Target, bacterial 4-oxalocrotonate tautomerase: MTTLNITYNGLSTDVPLERETRLTDADVRRIAVELLAPVQTDTFQHYVVDRFHAPGGGERIYLRPKVPFGA

Starting antibody Fv, heavy and light chains: VH: QVQLVQSGAEVKKPGSSVKVSCKASGGIFSIFVYSWVRQAPGQGLEWMGGISVDSGTANYAQKFQGRVTITADESTSTAYMELSSLRSEDTAVYYCARGPRVKTRRNPYYYYRINIWGQGTTVTVSS VL: QSALTQPASVSASPGQSITISCTGTSSDIGRYDAVSWYQQHPGKAPKLLIFDVSNRPSGVSHRFSGSKSGNTASLTISGLQAEDEADYYCASSADDDSLVFGTGTKVTVL

Here is the predicted structure of the unmutated complex.
Amino acid sequence: MTTLNITYNGLSTDVPLERETRLTDADVRRIAVELLAPVQTDTFQHYVVDRFHAPGGGERIYLRPKVPFGA
Amino acid sequence: QVQLVQSGAEVKKPGSSVKVSCKASGGIFSIFVYSWVRQAPGQGLEWMGGISVDSGTANYAQKFQGRVTITADESTSTAYMELSSLRSEDTAVYYCARGPRVKTRRNPYYYYRINIWGQGTTVTVSS
Amino acid sequence: QSALTQPASVSASPGQSITISCTGTSSDIGRYDAVSWYQQHPGKAPKLLIFDVSNRPSGVSHRFSGSKSGNTASLTISGLQAEDEADYYCASSADDDSLVFGTGTKVTVL
């Protein structure tokens, strides 16, 4: 099972994917646009996509804002 | 951009069935819940049911249980609603709609909502 | 599941603010922070205005705001404009994975 987590405007949202689905970084950003309906479709272009495997199996995919270096 | 395009208007006799299609263009078809909502003339919106394409599980409002069947075809990115044993009171505009099934930290239960609507399909049931 | 209760109509003059109530139960509005609001102009499909109680999708005017207290959600339209004349529906997730719509409110701009 894959879980997509999206962080936007301080809200963290889990989207469960019950099937084995391969999502590209572009797919992840497109899902976020559809989920959050931003004014611009490139809202998430500079967000970071991080992928992790859970200890019990499955995958977690995070879409979250880029943290500025040296900030 | 995502659009939901529904099949054309239908005129049906009482006792027959109607099957309405809803083709999604753009976006990822398999991760959303596709809902069917109807609106009789001069009336409000009424949820009929929906299907989670990811799990293949359909859920129906109690009022329509036994008369409605909701399916999805991933190969064509198309959702379907079939309503049987039509009566004159089934005359309505039938909308397909889609939205995510999600969970947040503030809400410990999964829920879903509707983000995008199709243009509607008018079904008229008359003798 | 009964429909969520809304007033049948609300009217006000341009520039005024109105509030539309949406009352449900502890099995829908009271349990889920999942209230949505939809605007529907005559002959058109509904349009999402508010999701998750108070969130505006991009492109929706800041004149629309949502809130919830207990089993009652509210949509506020400030600075009422002629194009706001439409029908407005609330919706909430409910137990058993159902979705419940409100009865609808016709807004008239005087």
């Amino acid at each position: 099972m894959t879980t997509l987590n999206i962080t936007y405007n301080g809200l963290s949202t889990d989207v469960p994917l019950e099937r084995e689905t391969r999502l590209t970084d572009a797919d992840v950003r497109r899902i976020a646009v559809e989920l959050l309906a931003p004014v611009q479709t490139d809202t998430f272009q500079h967000y970071v996509v991080d992928r992790f495997h859970a200890p019990g199996g499955g995958e977690r995919i995070y879409l979250r804002p880029k943290v500025p270096f040296g900030a | 951009q995502v659009q939901l395009v529904q099949s054309g208007a239908e005129v049906k006799k009482p006792g027959s069935s109607v099957k309405v299609s809803c083709k999604a263009s753009g976006g990822i078809f398999s991760i959303f819940v596709y809902s069917w909502v109807r609106q009789a003339p001069g009336q409000g919106l009424e949820w009929m049911g929906g299907i989670s394409v990811d799990s293949g599980t359909a859920n129906y409002a109690q009022k329509f249980q036994g008369r409605v069947t909701i399916t999805a075809d991933e190969s064509t990115s198309t959702a379907y609603m079939e309503l049987s044993s039509l009566r004159s009171e089934d005359t309505a505009v039938y909308y397909c709609a889609r939205g995510p099934r999600v969970k947040t930290r503030r809400n410990p239960y999964y829920y879903y909502r509707i983000n995008i609507w199709g243009q509607g399909t008018t079904v008229t049931v008359s003798s | 599941q009964s429909a969520l209760t809304q007033p049948a109509s609300v009217s006000a003059s341009p520039g005024q603010s109105i509030t539309i109530s949406c009352t449900g139960t502890s099995s829908d509005i009271g349990r889920y922070d999942a209230v949505s609001w939809y605007q529907q102009h005559p002959g058109k499909a509904p349009k999402l205005l508010i999701f998750d109680v108070s969130n505006r999708p991009s492109g929706v005017s800041h004149r629309f705001s949502g809130s919830k207290s207990g089993n009652t959600a509210s949509l506020t339209i400030s600075g009422l404009q002629a194009e706001d004349e439409a029908d407005y529906y609330c919706a909430s997730s409910a137990d058993d994975d159902s979705l419940v719509f409100g009865t609808g409110t016709k807004v008239t701009v005087l």

The site on the target includes a strand from Leu11 to Leu17, a loop carrying Glu18 and Arg19, and a helix that runs through Ile31, Glu34 and Leu35 into a loop at Ala37 to Val39. The heavy chain covers most of it, and the light chain meets that last loop. Antibody residues are labelled heavy or light and numbered sequentially along each chain. Every structure and effect on binding here is computed by a model, not measured.

What happens when the starting design takes heavy Gly26 to Ala and heavy Val102 to Ser?

Prediction: The pair is computed to be unfavorable. Gly26 only grazes target Glu34, while Val102 rests against target Thr13. The variant cannot be placed reliably, so its contacts are unknown. Losing either glycine's flexibility or valine's nonpolar surface could be responsible.

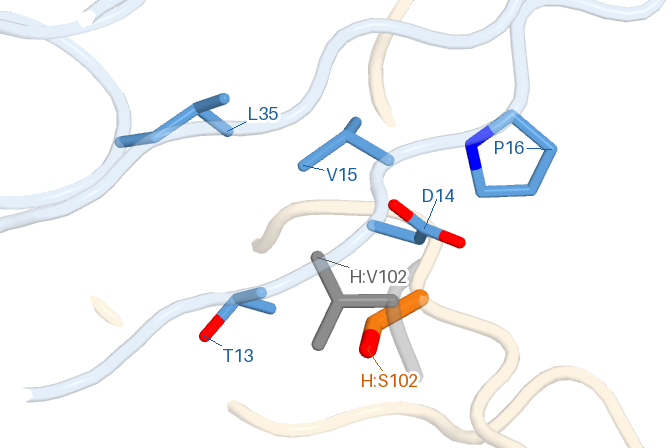
Heavy Val102 to Ser near target Thr13, Val15 and Leu35, with the old side chain gray, the new one orange and the target blue. Here and below, any dashes link polar atoms that lie close in one sampled model; the text follows the consensus of the predictions, so the two can differ.

How does light Ser58 to Thr compare with the starting design?

Prediction: It comes out level and is not kept. Serine lies against target Pro38 and Val39. Threonine retains the Val39 contact and makes a backbone-to-backbone hydrogen bond with Pro38, while heavy Asp54 gains a salt bridge to target Arg19. These additions bring no computed advantage.

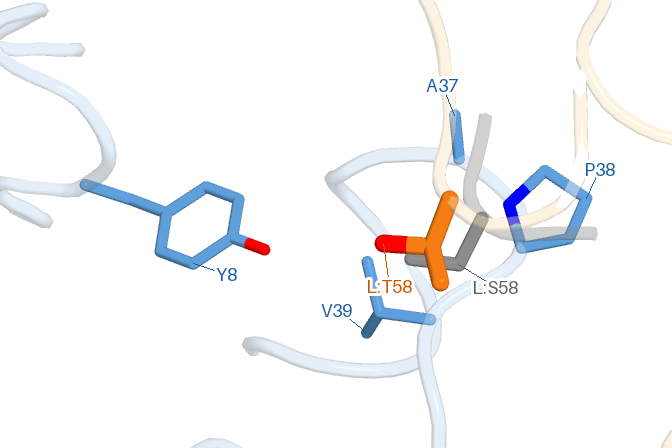
Light Ser58 to Thr beside target Ala37, Pro38 and Val39.

What about heavy Gly26 to Asn together with light Phe51 to Tyr?

Prediction: Computed binding is essentially unchanged, and the starting design remains the current lead. Asn26 gives up glycine's faint contact with target Glu34. Phe51 just brushes target Leu36, and tyrosine is similarly tentative against Leu36 and Ala37.

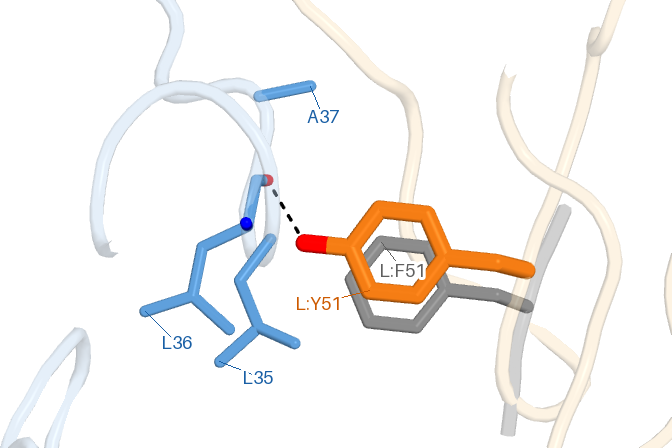
Light Phe51 to Tyr near target Leu35, Leu36 and Ala37.

What does heavy Asp54 to Phe do?

Prediction: It is predicted to impair binding and is dropped. Aspartate nestles against target Glu18 and Arg19 and hydrogen-bonds to their backbone. With phenylalanine, the model finds no dependable arrangement. A bulky ring unable to make those bonds probably suits this loop poorly.

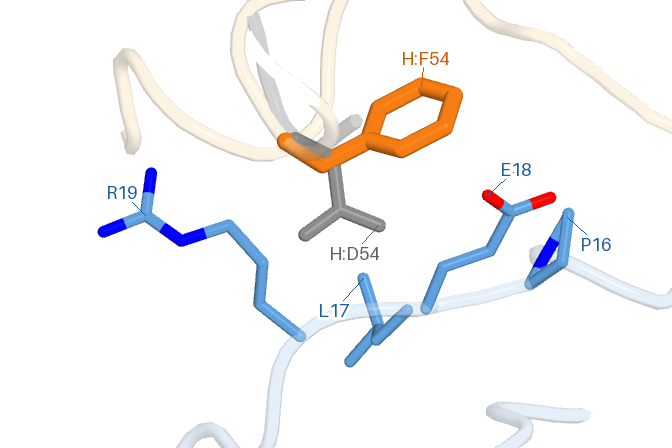
Heavy Asp54 to Phe beside target Leu17, Glu18 and Arg19.

How does heavy Tyr110 to Trp fare?

Prediction: There is no appreciable change, so tyrosine stays. It leans on target Pro16, and the larger tryptophan reaches Asp14 as well. Heavy Arg106 also settles against target Leu11, and light Phe51 against target Leu36, but the broader contact goes unrewarded.

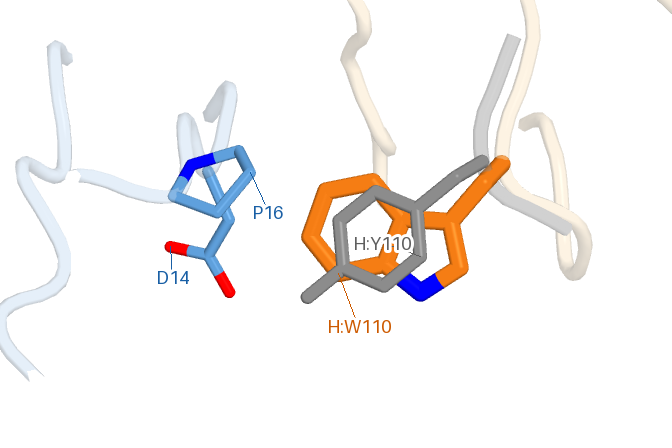
Heavy Tyr110 to Trp with target Asp14 and Pro16.

What follows from heavy Arg101 to Ser?

Prediction: This is a predicted loss, and arginine is retained. It only skims target Asp14, Val15, Pro16 and Glu18, yet the serine variant has no trustworthy placement. Such faint contacts do not explain the result, though arginine's charge may complement the two acidic residues.

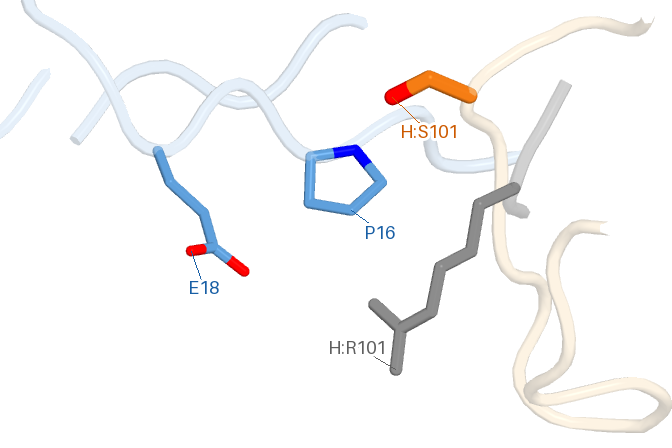
Heavy Arg101 to Ser, overlaid on the earlier design's pose, near target Pro16 and Glu18.

What is the effect of heavy Ile28 to Thr with heavy Arg105 to Ser?

Prediction: The variant comes out ahead in the prediction and becomes the current lead. Ile28 sits against target Asp27 and Ile31, whereas threonine hydrogen-bonds to target Arg30. Arg105 hardly reaches target Ser12, but Ser105 hydrogen-bonds to its backbone, including a backbone-to-backbone link.

Heavy Arg106 now meets target Leu11 and light Phe51 meets target Leu36, while heavy Val2 and Thr104 lose their packing on target Glu34 and Thr13, respectively. A small residue at heavy 105 may let its loop approach the strand, although neither substitution can be credited alone.

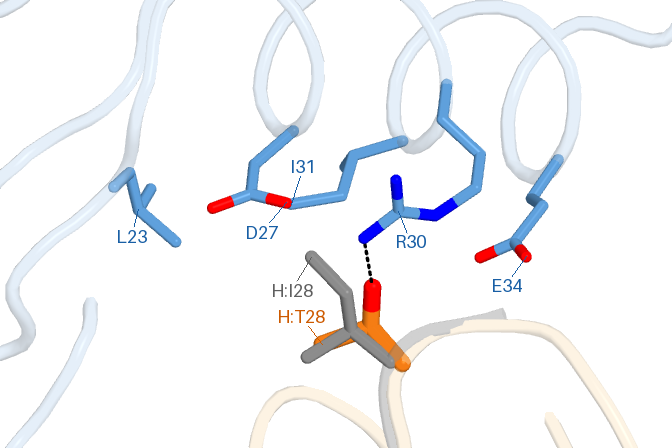
Heavy Ile28 to Thr near target Asp27, Arg30 and Ile31.

On this new lead, what does light Phe51 to Tyr do by itself?

Prediction: It is computed to be favorable and is carried forward. Tyrosine keeps phenylalanine's packing on target Leu36 and adds a hydrogen bond to that residue's backbone, plausibly through its hydroxyl. The earlier neutral result came with Asn26 and a ring that scarcely reached Leu36, so the benefit seems to depend on context.

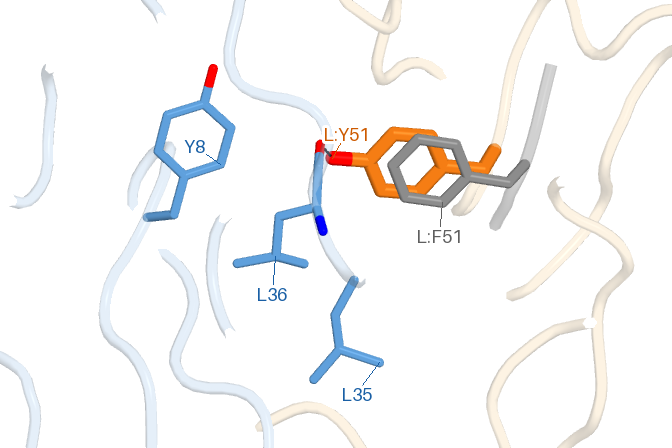
Light Phe51 to Tyr with target Tyr8, Leu35 and Leu36.

How do heavy Phe32 to Trp and heavy Asp54 to Asn perform together?

Prediction: They give a predicted gain, and both join the current lead. Tryptophan covers target Glu34 and Leu35, as phenylalanine does. Asparagine preserves aspartate's packing on target Leu17 to Arg19 and its bonds to the Glu18 and Arg19 backbone. Heavy Val102 gains contact with target Val15, while heavy Lys103 loses packing on target Asp14.

The substituted positions keep the same partners, leaving the cause uncertain. A broader ring on the helix or one less negative charge near target Glu18 might help.

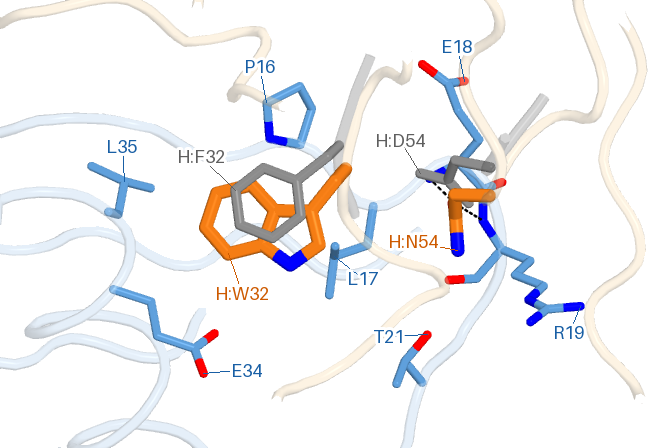
Heavy Phe32 to Trp and Asp54 to Asn with target Leu17, Glu18, Arg19, Glu34 and Leu35.

What comes of heavy Arg101 to Pro plus heavy Lys103 to Arg?

Prediction: The pair is predicted to impair binding severely and is discarded. In the lead, Arg101 grazes target Asp14 to Pro16, and Lys103 pairs its backbone with that of Asp14. No reliable complex emerges for the variant. Arginine could in principle keep that backbone bond, so suspicion falls on proline, which restricts the loop and again removes Arg101, but its effect is not isolated.

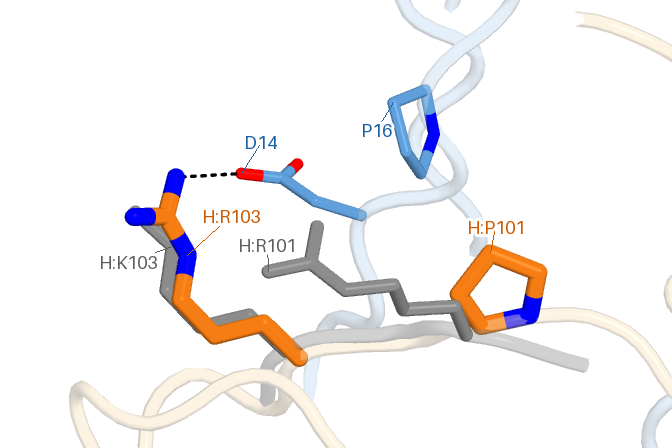
Heavy Arg101 to Pro and Lys103 to Arg near target Asp14 and Pro16.

What about heavy Arg98 to Asp with light Arg56 to Gln?

Prediction: This variant falls far behind in the prediction and is set aside. In this lead, Arg98 lightly touches target Glu34, its salt-bridge partner in the starting design, and Arg56 brushes target Ala37 and Val39. Neither replacement holds a stable contact.

Also lost are the packing of heavy Val102 on target Val15, that of light Tyr51 on target Leu36, and the bond from heavy Asn115 to the target Glu34 backbone. Repulsion between Asp98 and Glu34 is a plausible cause, though the light substitution may contribute.

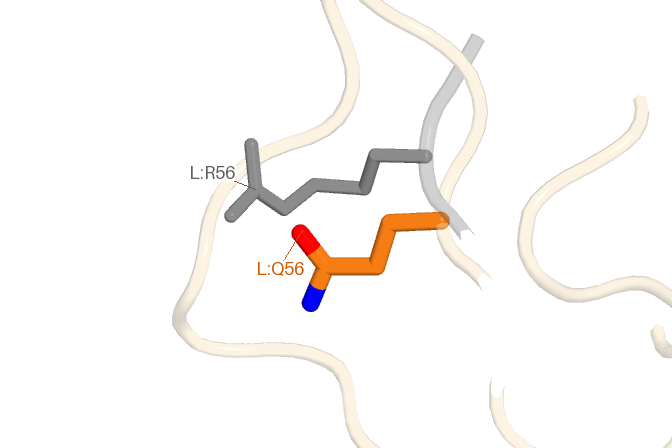
Light Arg56 to Gln, with no target residue close enough to be drawn.

What does heavy Ile31 to Val change?

Prediction: The computed effect is neutral, and isoleucine remains. Both side chains fit against target Leu17 and Ile31, suggesting that either branched nonpolar residue serves this patch.

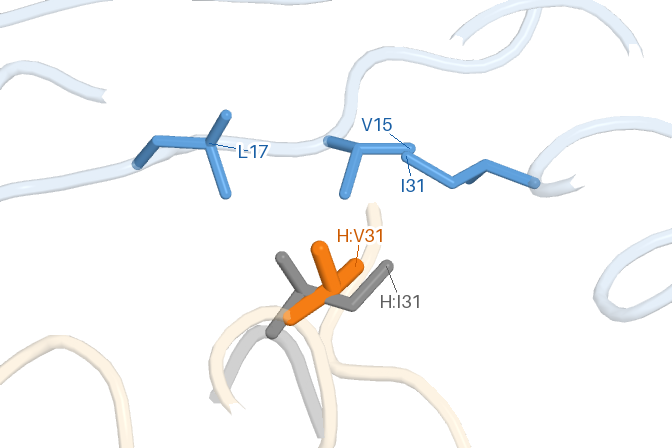
Heavy Ile31 to Val with target Val15, Leu17 and Ile31.

How does heavy Tyr110 to Ile compare with the current lead?

Prediction: It is predicted to improve binding and is adopted. Tyrosine rests on target Pro16, which isoleucine only just reaches. Elsewhere, heavy Asn54 gains a hydrogen bond to target Thr21, and heavy Val102 trades target Val15 for Leu35. Since tryptophan's extra contact earlier brought nothing, a ring seems unnecessary here, and a smaller residue may let the loops settle better.

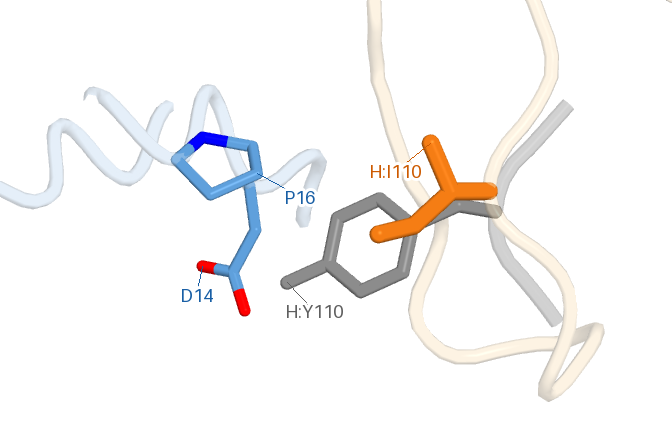
Heavy Tyr110 to Ile near target Asp14 and Pro16.

What results from heavy Val102 to Ile and heavy Lys103 to Ser?

Prediction: The two designs are roughly tied, and the lead stands. Valine contacts target Thr13 and Leu35, and isoleucine adds Asp14 and Val15. Ser103 keeps lysine's backbone-to-backbone bond with target Asp14, which fits a bond that needs no particular side chain.

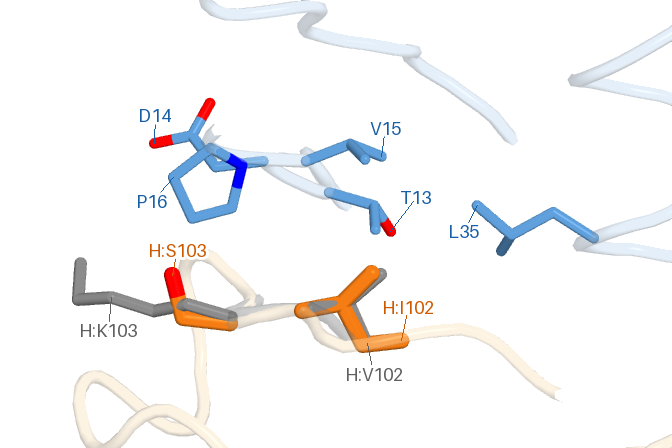
Heavy Val102 to Ile and Lys103 to Ser with target Thr13, Asp14, Val15 and Leu35.

How does heavy Trp32 to Asn fare with heavy Asn54 to Tyr?

Prediction: The result is a large predicted loss, and neither is kept. Trp32 lies on target Glu34 and Leu35, while Asn54 bonds to target Thr21 and the Glu18 and Arg19 backbone. The variant's position is too uncertain to assign contacts. It removes a ring from the helix and puts one at heavy 54, where phenylalanine is also computed to be unfavorable, so either change could hurt.

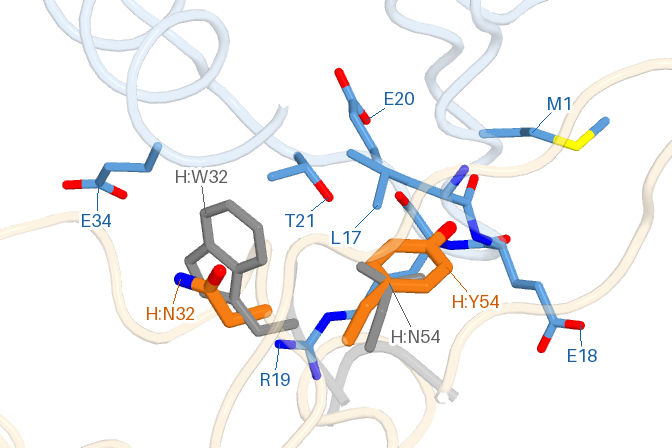
Heavy Trp32 to Asn and Asn54 to Tyr, overlaid on the earlier design's pose, near target Glu18, Arg19, Thr21 and Glu34.

The best design carries heavy Thr28, Trp32, Asn54, Ser105 and Ile110, plus light Tyr51. It comes out far ahead of the start in the prediction, with a confidently modelled interface.

Final sequences: VH: QVQLVQSGAEVKKPGSSVKVSCKASGGTFSIWVYSWVRQAPGQGLEWMGGISVNSGTANYAQKFQGRVTITADESTSTAYMELSSLRSEDTAVYYCARGPRVKTSRNPYIYYRINIWGQGTTVTVSS VL: QSALTQPASVSASPGQSITISCTGTSSDIGRYDAVSWYQQHPGKAPKLLIYDVSNRPSGVSHRFSGSKSGNTASLTISGLQAEDEADYYCASSADDDSLVFGTGTKVTVL

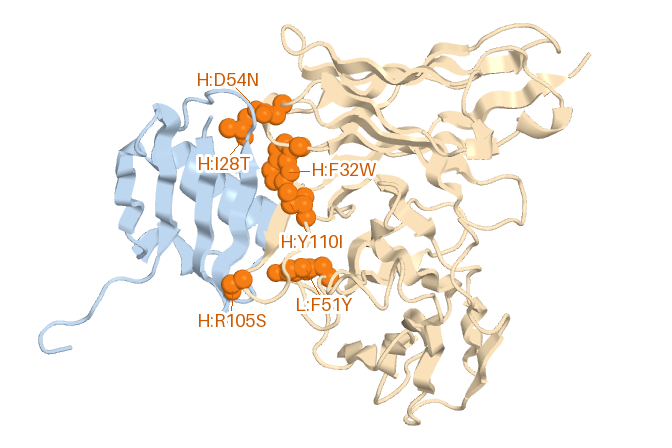
The whole final complex, with the target pale blue, the antibody pale orange and side chains that differ from the start as orange spheres.

Along the target's helix, the predictions favor nonpolar cover and backbone hydrogen bonds. Heavy 31 needs a branched nonpolar side chain against target Leu17 and Ile31, and heavy Thr28 also ends up against target Ile31. An aromatic at heavy 32, with heavy Pro100 and Val102, covers target Leu35. Heavy Arg98 pairs with target Glu34, while heavy Arg113, heavy Asn115 and light Tyr51 bond to the backbone from target Glu34 to Leu36.

At the strand, the favored design pairs the backbone of heavy 103 and a small heavy Ser105 with target Asp14 and Ser12, keeping arginine at heavy 101 and isoleucine at heavy 110. The loop around target Arg19 suits a compact polar residue at heavy 54, with heavy Glu74 supplying a salt bridge.

The predictions argue against an aromatic at heavy 54 or replacing heavy Arg101. On evidence from paired substitutions only, they also discourage an acid at heavy 98, asparagine at heavy 32 and serine at heavy 102. Added bulk or extra contacts alone do not ensure a predicted gain.